Biochemist: The target is the molybdopterin synthase catalytic subunit from an Acidobacteriota bacterium: MPTQELARALKTPGDGALVVFEGIVRNHSGGRRTLYLDYQAYESMAVRKMREVGDWVREHYPIAAIGMIHRLGRLEIGETSVAILVTSAHRHAALEACHEAINRLKRLVPIWKKEYFEDGGVWAEGSTLGEEAKGFAAEPGRKFEAEIAGRAGIRELTD

The starting minibinder is: MTKKEELEKIKEEYDNGEISTKEYIKKLAEFYIKRNGMHKLLIVLHNGDEGDIEIESYKKKEKQ

Predicted complex (target, then binder):
Amino acid sequence: MPTQELARALKTPGDGALVVFEGIVRNHSGGRRTLYLDYQAYESMAVRKMREVGDWVREHYPIAAIGMIHRLGRLEIGETSVAILVTSAHRHAALEACHEAINRLKRLVPIWKKEYFEDGGVWAEGSTLGEEAKGFAAEPGRKFEAEIAGRAGIRELTD
Amino acid sequence: MTKKEELEKIKEEYDNGEISTKEYIKKLAEFYIKRNGMHKLLIVLHNGDEGDIEIESYKKKEKQ
């Protein structure tokens, strides 16, 4: 993660605060021991949504700069999956903006993880928008039965 | 060149004003993906003077 290098590029002499959030891969989840994670995304939409999160946060909080980094692919225990950096004149705005940014990123950005457990199980989790996108991708030929036909007496007829 | 030396060269280019912030961030992302075994990075940066910087995944999809 280029976190320190990005922090150095964002800071200015006018800043009195830098807040960094890192999401770190834990060795367990839901009582099960985790081997590794695999992060996936609808990449062009993910970047667009990350931009929207940053725009919103800069408009609503008196901060100077914000940066967001997310890894994709396989991550090992103890590795950083996501970083958010916020610079500001004062700590209160930076802390609040960072908290809002990570919450919005998790809800709105189509990034999801697969968690591989020591017992051989696999679990997938993602944002609401990411779950919707993954759902469509998983069922590319999905059809809606738009009409229960006017055939006599049959209401379950489709196609 | 070692990966430590390569990273320091990128930092020096930025510090000396030889590359923009946007180019610096792009070189950093490429370095971390190529040299440090990261698969892909998504980076979005909002700063005042240089505008917004977006850096998409650098790991190419398989050739068609």

Structural biologist: Every structure and binding outcome here comes from a prediction, not a measurement.

Biochemist: True or false: the Y24E+L28A design is predicted to bind less tightly than the starting baseline.

Structural biologist: True. In the binder's second helix, Tyr24 rests against target Ala9 and Leu28 against target Glu5. With both replaced, the model cannot place the binder reliably. Losing nonpolar bulk against that target helix may be why, though I can't separate the two replacements.

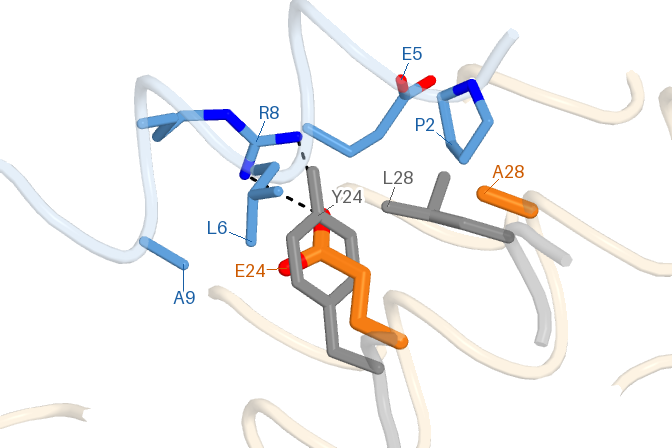
Y24E and L28A near target Glu5 and Ala9, with old side chains gray, new ones orange and target residues blue. The close-ups each come from a single predicted structure, whose polar contacts are dashed; only those that persist from model to model count as bonds in the text.

Biochemist: Would L28R+L45V be a predicted gain or loss for binding?

Structural biologist: A loss. Binder Leu28 meets target Glu5, while Leu45, on the binder's first strand, touches target Leu10 and Gly67. Arginine could in principle pair with the glutamate, and valine stays hydrophobic, but the new placement is too uncertain to read contacts from.

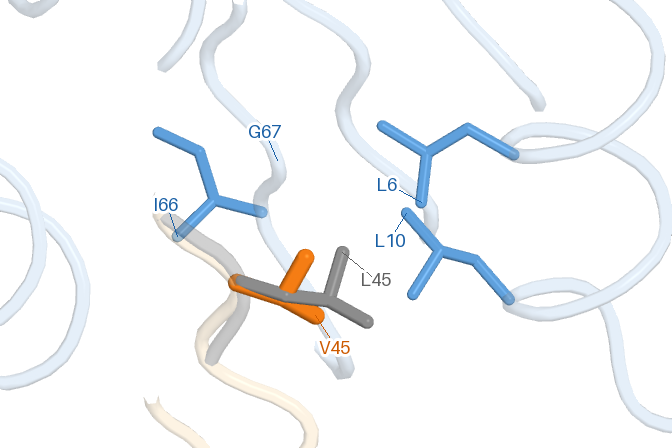
L45V with target Leu6, Leu10, Ile66 and Gly67.

Biochemist: Is complex formation predicted to be favoured or disfavoured by Y14F+I43V?

Structural biologist: Disfavoured. Tyr14, in the binder's first helix, touches target Ala9, and its strand residue Ile43 touches target Ile69. Only a hydroxyl and a methyl group go, yet no dependable binding arrangement emerges. The contacts don't tell us why.

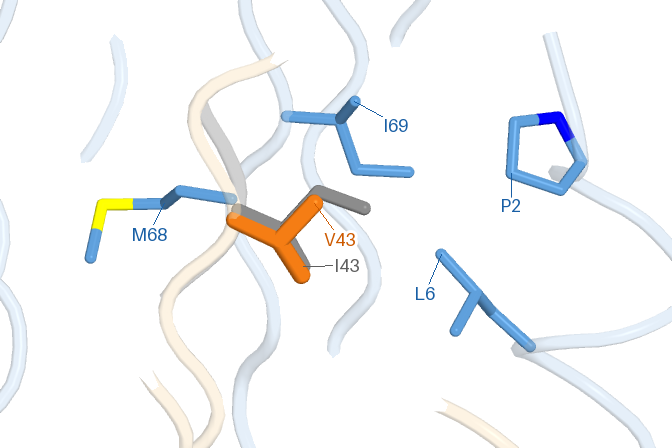
I43V with target Pro2, Leu6, Met68 and Ile69.

Biochemist: Is the interaction likely to be reinforced by L45R+H46F?

Structural biologist: No, likely undermined. Binder His46 hydrogen-bonds to target Asp55 and the backbone of Arg51, which a phenylalanine side chain cannot do. Arginine at binder position 45 also brings charge to a nonpolar spot by target Leu10. Either could matter, but the resulting complex is too uncertain to say.

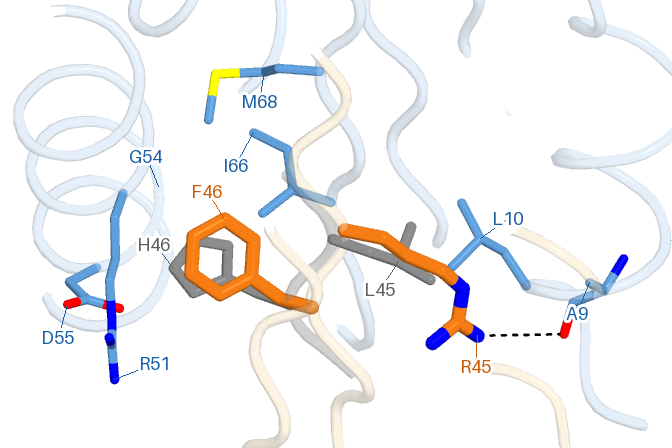
L45R and H46F with target Leu10, Arg51, Asp55 and Ile66.

Biochemist: True or false: H46L alone is expected to bind less tightly than the baseline.

Structural biologist: False; it is predicted to bind more tightly. Leucine gives up the histidine's side-chain hydrogen bonds but still nestles against target Gly54, Asp55, Arg58 and Ile66, keeping the backbone bond to Ile66. Binder Asp52 also gains a salt bridge to target Arg51. I infer that nonpolar fit matters more here than those polar bonds. H46L enters the baseline.

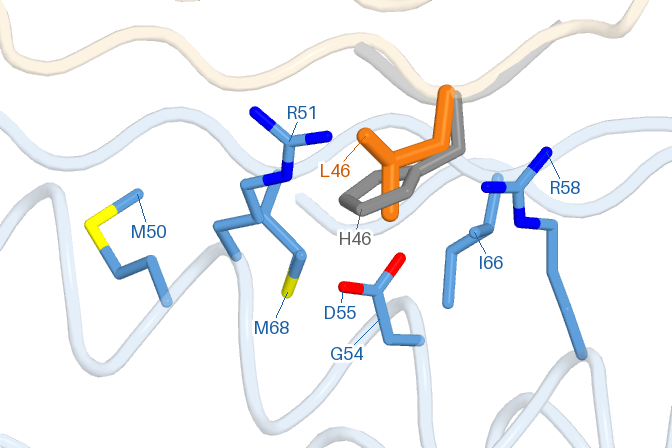
H46L with target Gly54, Asp55, Arg58 and Ile66.

Biochemist: Does the model make E56P a gain or a loss?

Structural biologist: A loss. Glu56, on the binder's second strand, lies near the like-charged target Glu43. Proline removes that repulsion but makes no lasting contact, and binder Asp52 loses its salt bridge to target Arg58. Proline lacks a backbone NH, so it may disturb the strand.

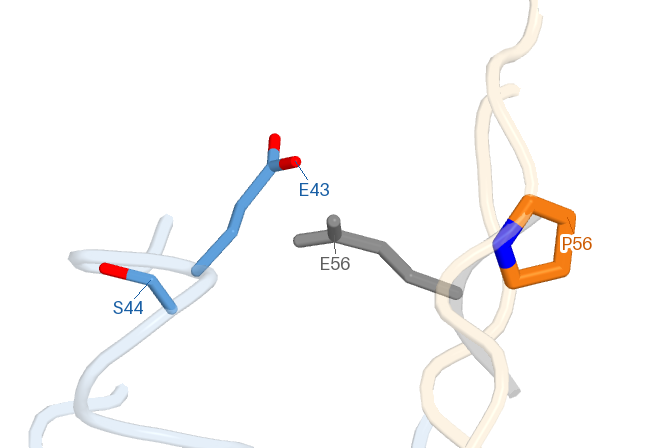
E56P with target Glu43 and Ser44.

Biochemist: Do the predictions favour or disfavour the complex with Y14L+Y24R?

Structural biologist: They disfavour it. Both binder tyrosines touch target Ala9, and Tyr24 also lies against target Glu5 and hydrogen-bonds to its backbone. Neither replacement keeps a persistent contact, suggesting that broad rings cover this patch better.

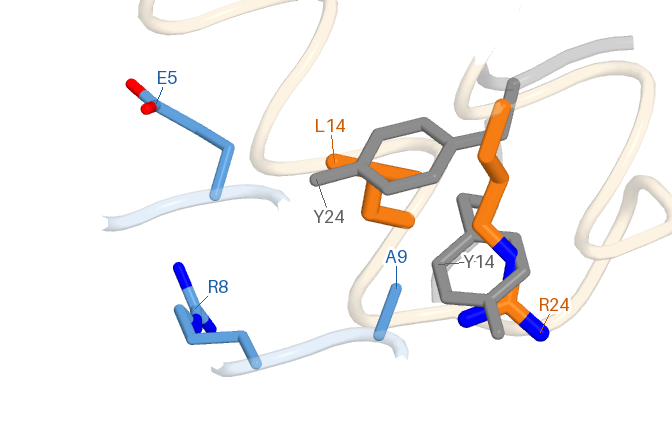
Y14L and Y24R with target Glu5, Arg8 and Ala9.

Biochemist: Is K22E+G48K likely to strengthen the interaction?

Structural biologist: No, it is likely left about as is. Binder position 22, in the second helix, holds no contact with either charge. In the binder's loop, Gly48 grazes target Arg58, while lysine only brushes target Ile63 and Ala64. The baseline stays.

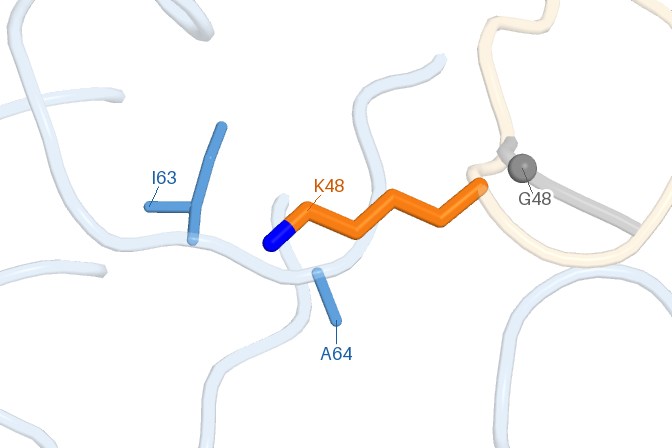
G48K with target Ile63 and Ala64.

Biochemist: True or false: L41M+N47L weakens predicted binding.

Structural biologist: True. On the binder's first strand, methionine keeps Leu41's contact with target Arg71 and adds Pro2. In the following loop, leucine settles against target Leu10, which Asn47 only skims. But binder Met38 loses target Arg71, and binder Lys40 loses its packing against target Glu43. These mixed shifts don't clearly explain the result.

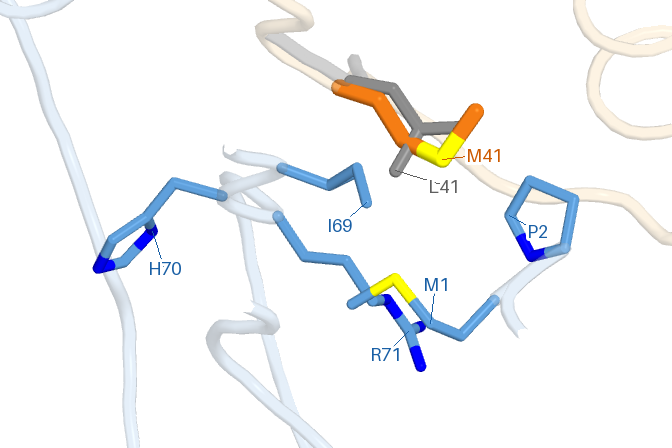
L41M with target Pro2, Ile69 and Arg71.

Biochemist: Should we expect a gain or a loss from L41N+D52Y?

Structural biologist: A large predicted loss. The binder's loop residue Asp52 forms salt bridges with target Arg51 and Arg58, which tyrosine cannot, and asparagine makes binder position 41 polar where leucine leans on target Arg71. Both are plausible costs, but the model finds no trustworthy placement to inspect.

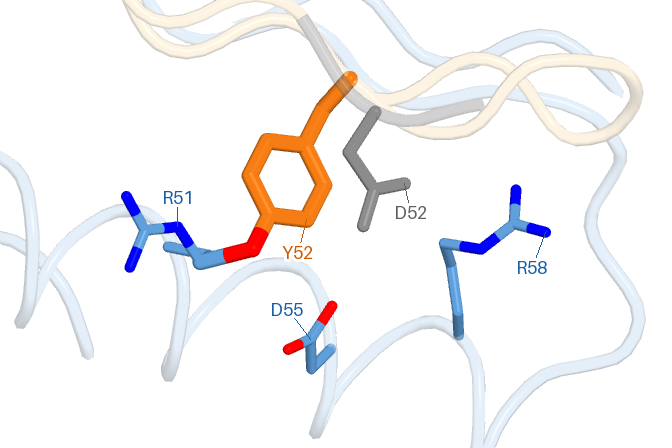
D52Y with target Arg51, Asp55 and Arg58.

Biochemist: Is the modelled complex favoured or disfavoured by N47L+S57A?

Structural biologist: Strongly favoured. Binder Leu47 again trades asparagine's glancing contacts for hydrophobic packing against target Leu10. Position 57 has no lasting target contact either way, so alanine may act within the binder's second strand. Since N47L also appears in a losing design, I can't credit it alone. Both join the baseline.

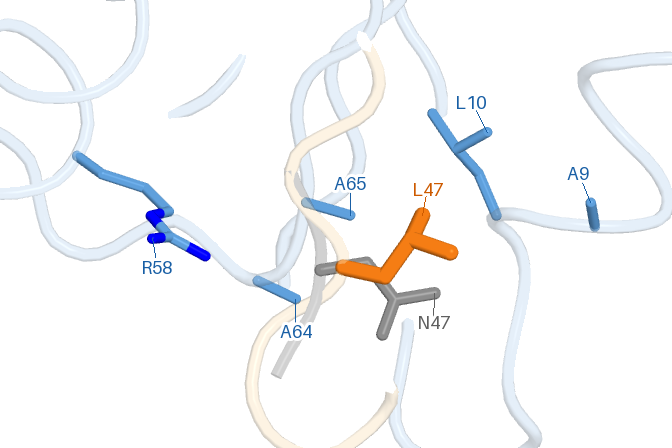
N47L with target Ala9, Leu10, Arg58, Ala64 and Ala65.

Biochemist: Is L46F likely to reinforce the interaction?

Structural biologist: No, it likely undermines it. Phenylalanine touches the same target residues as leucine, but its binder neighbours suffer: Val44 and Asp52 lose packing against target Arg51, and Leu45 loses target Leu10. With leucine also outperforming histidine, this site seems to prefer a branched aliphatic side chain to a ring.

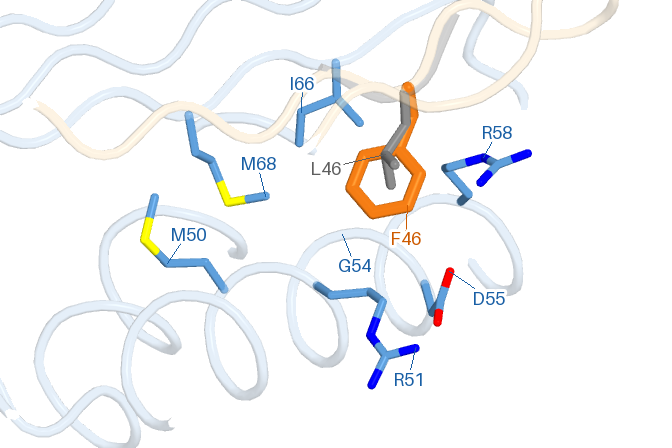
L46F with target Arg51, Gly54, Asp55, Arg58 and Ile66, the old binder laid onto the new pose.

Biochemist: True or false: Y32K+H39S is predicted to bind less tightly than the baseline.

Structural biologist: True, and by a wide margin. Tyr32, in the binder's second helix, touches target Pro2 and hydrogen-bonds to Glu5; lysine keeps Pro2 and forms a salt bridge instead. In the binder's loop, serine swaps His39's packing against target Leu72 and Gly73 for a hydrogen bond to Leu72's backbone. Binder Tyr14 also loses target Ala9, and Tyr24 its packing against target Glu5. The new polar links apparently don't repay the lost packing.

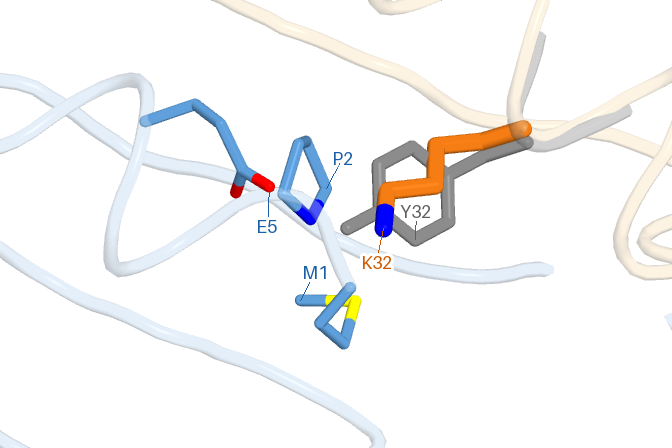
Y32K with target Met1, Pro2 and Glu5.

Biochemist: Would L28V+G48K be a computed gain or loss?

Structural biologist: A gain. Binder Val28 keeps the contact with target Glu5, and Lys48 now rests against target Ala64. Binder Tyr32, Met38 and Leu41 gain packing against target Glu5, Met1 and Pro2, respectively. Perhaps valine lets this region sit closer, though neither replacement is tested alone. Both are carried forward.

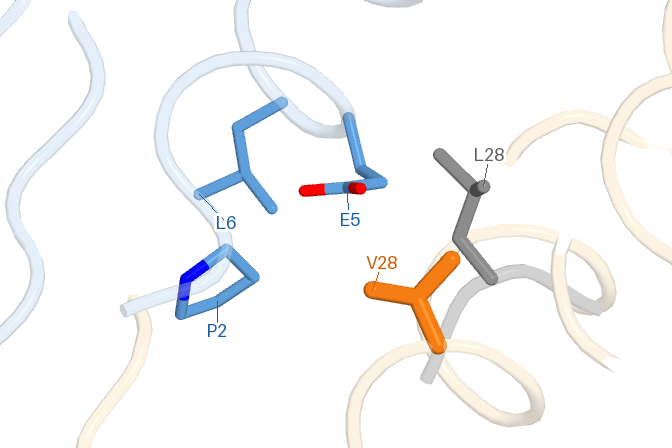
L28V with target Pro2, Glu5 and Leu6.

Biochemist: Is complex formation predicted to be helped or hindered by H39D+L42M?

Structural biologist: Neither, to any clear degree. On the binder's first strand, methionine keeps Leu42's contacts with target Val47, Met50 and Leu72, and reaches Ala46 and Ile111 in place of Glu43. Binder Asp39 only grazes target Gly73, where histidine makes firmer contact. The effects may cancel or both be small.

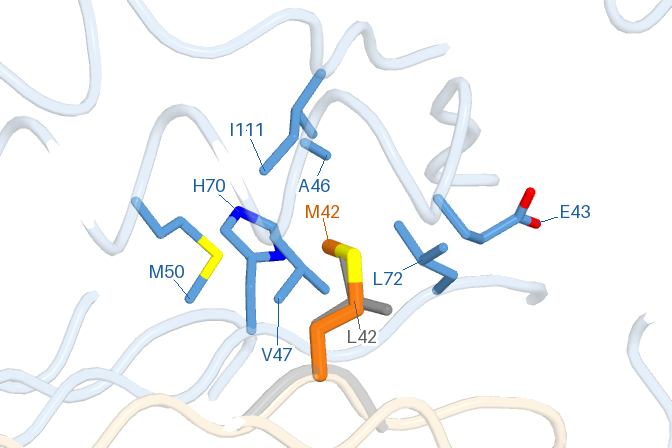
L42M with target Ala46, Val47, Met50, Leu72 and Ile111.

Biochemist: Is the interaction likely to be reinforced by L41M+L42M?

Structural biologist: No, likely left much as is. Binder Met42 makes those same contacts, and Met41 adds target Ile69 to Pro2 and Arg71. Leucine seems to fill both sites adequately, so touching more residues brings no predicted benefit.

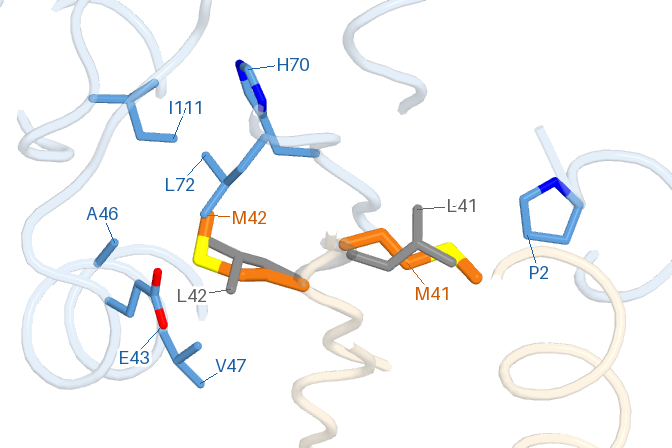
L41M and L42M with target Pro2, Val47, Leu72 and Ile111.

Biochemist: True or false: K11Q+D15W lowers the predicted affinity.

Structural biologist: False; it stays roughly equal. In the binder's first helix, Lys11 forms a salt bridge with target Glu5, and Asp15 with target Arg8. Glutamine makes only fleeting contact and tryptophan none that lasts. Those bridges may be worth little, or removing Lys11's repulsion with target Arg8 may offset their loss. The baseline stands.

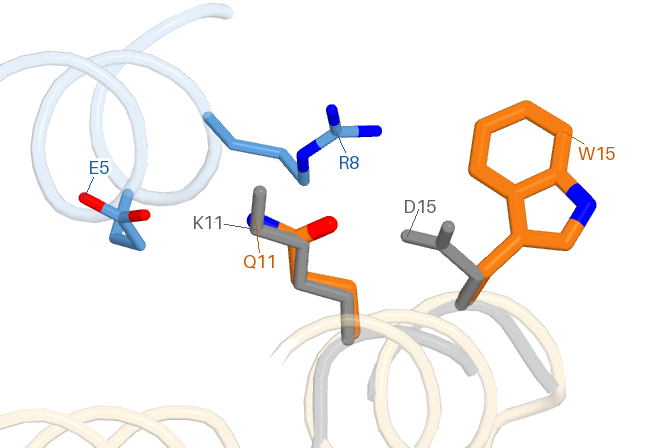
K11Q and D15W with target Glu5 and Arg8.

Biochemist: Which design comes out best overall?

Structural biologist: The one carrying L28V+H46L+N47L+G48K+S57A. It is predicted to bind far better than the start, with a confidently modelled interface: MTKKEELEKIKEEYDNGEISTKEYIKKVAEFYIKRNGMHKLLIVLLLKDEGDIEIEAYKKKEKQ

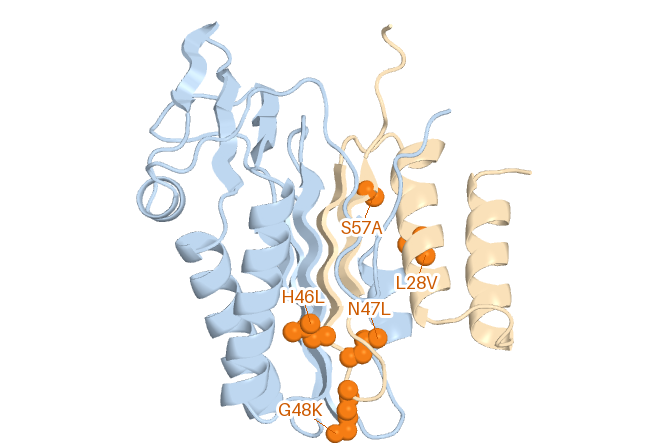
The whole final complex, with the target pale blue, the binder pale orange and side chains that differ from the start as orange spheres.

Biochemist: What does this target want from a binder?

Structural biologist: The predictions favour a strand that pairs with the target's own, with backbone bonds from binder positions 40, 42, 44 and 46 to target Leu72, His70, Met68 and Ile66. Its side chains should be mostly aliphatic: leucine or methionine at 42, valine at 44, and leucine at 41, 45 and 46, with leucine at 47 reaching target Leu10. Position 46 has the cleanest evidence, since single replacements put leucine ahead of both histidine and phenylalanine.

Against the target's first helix and nearby Pro2, they favour binder tyrosines at 14, 24 and 32, with valine at 28. They also favour keeping binder Asp52 between target Arg51 and Arg58, whereas the salt bridges from binder positions 11 and 15 look dispensable. Most of this rests on paired replacements, so individual credit is uncertain.

The predictions argue against a ring at binder position 46, proline at 56, and, more tentatively, trading the tyrosines or the strand's leucines for charged or polar residues.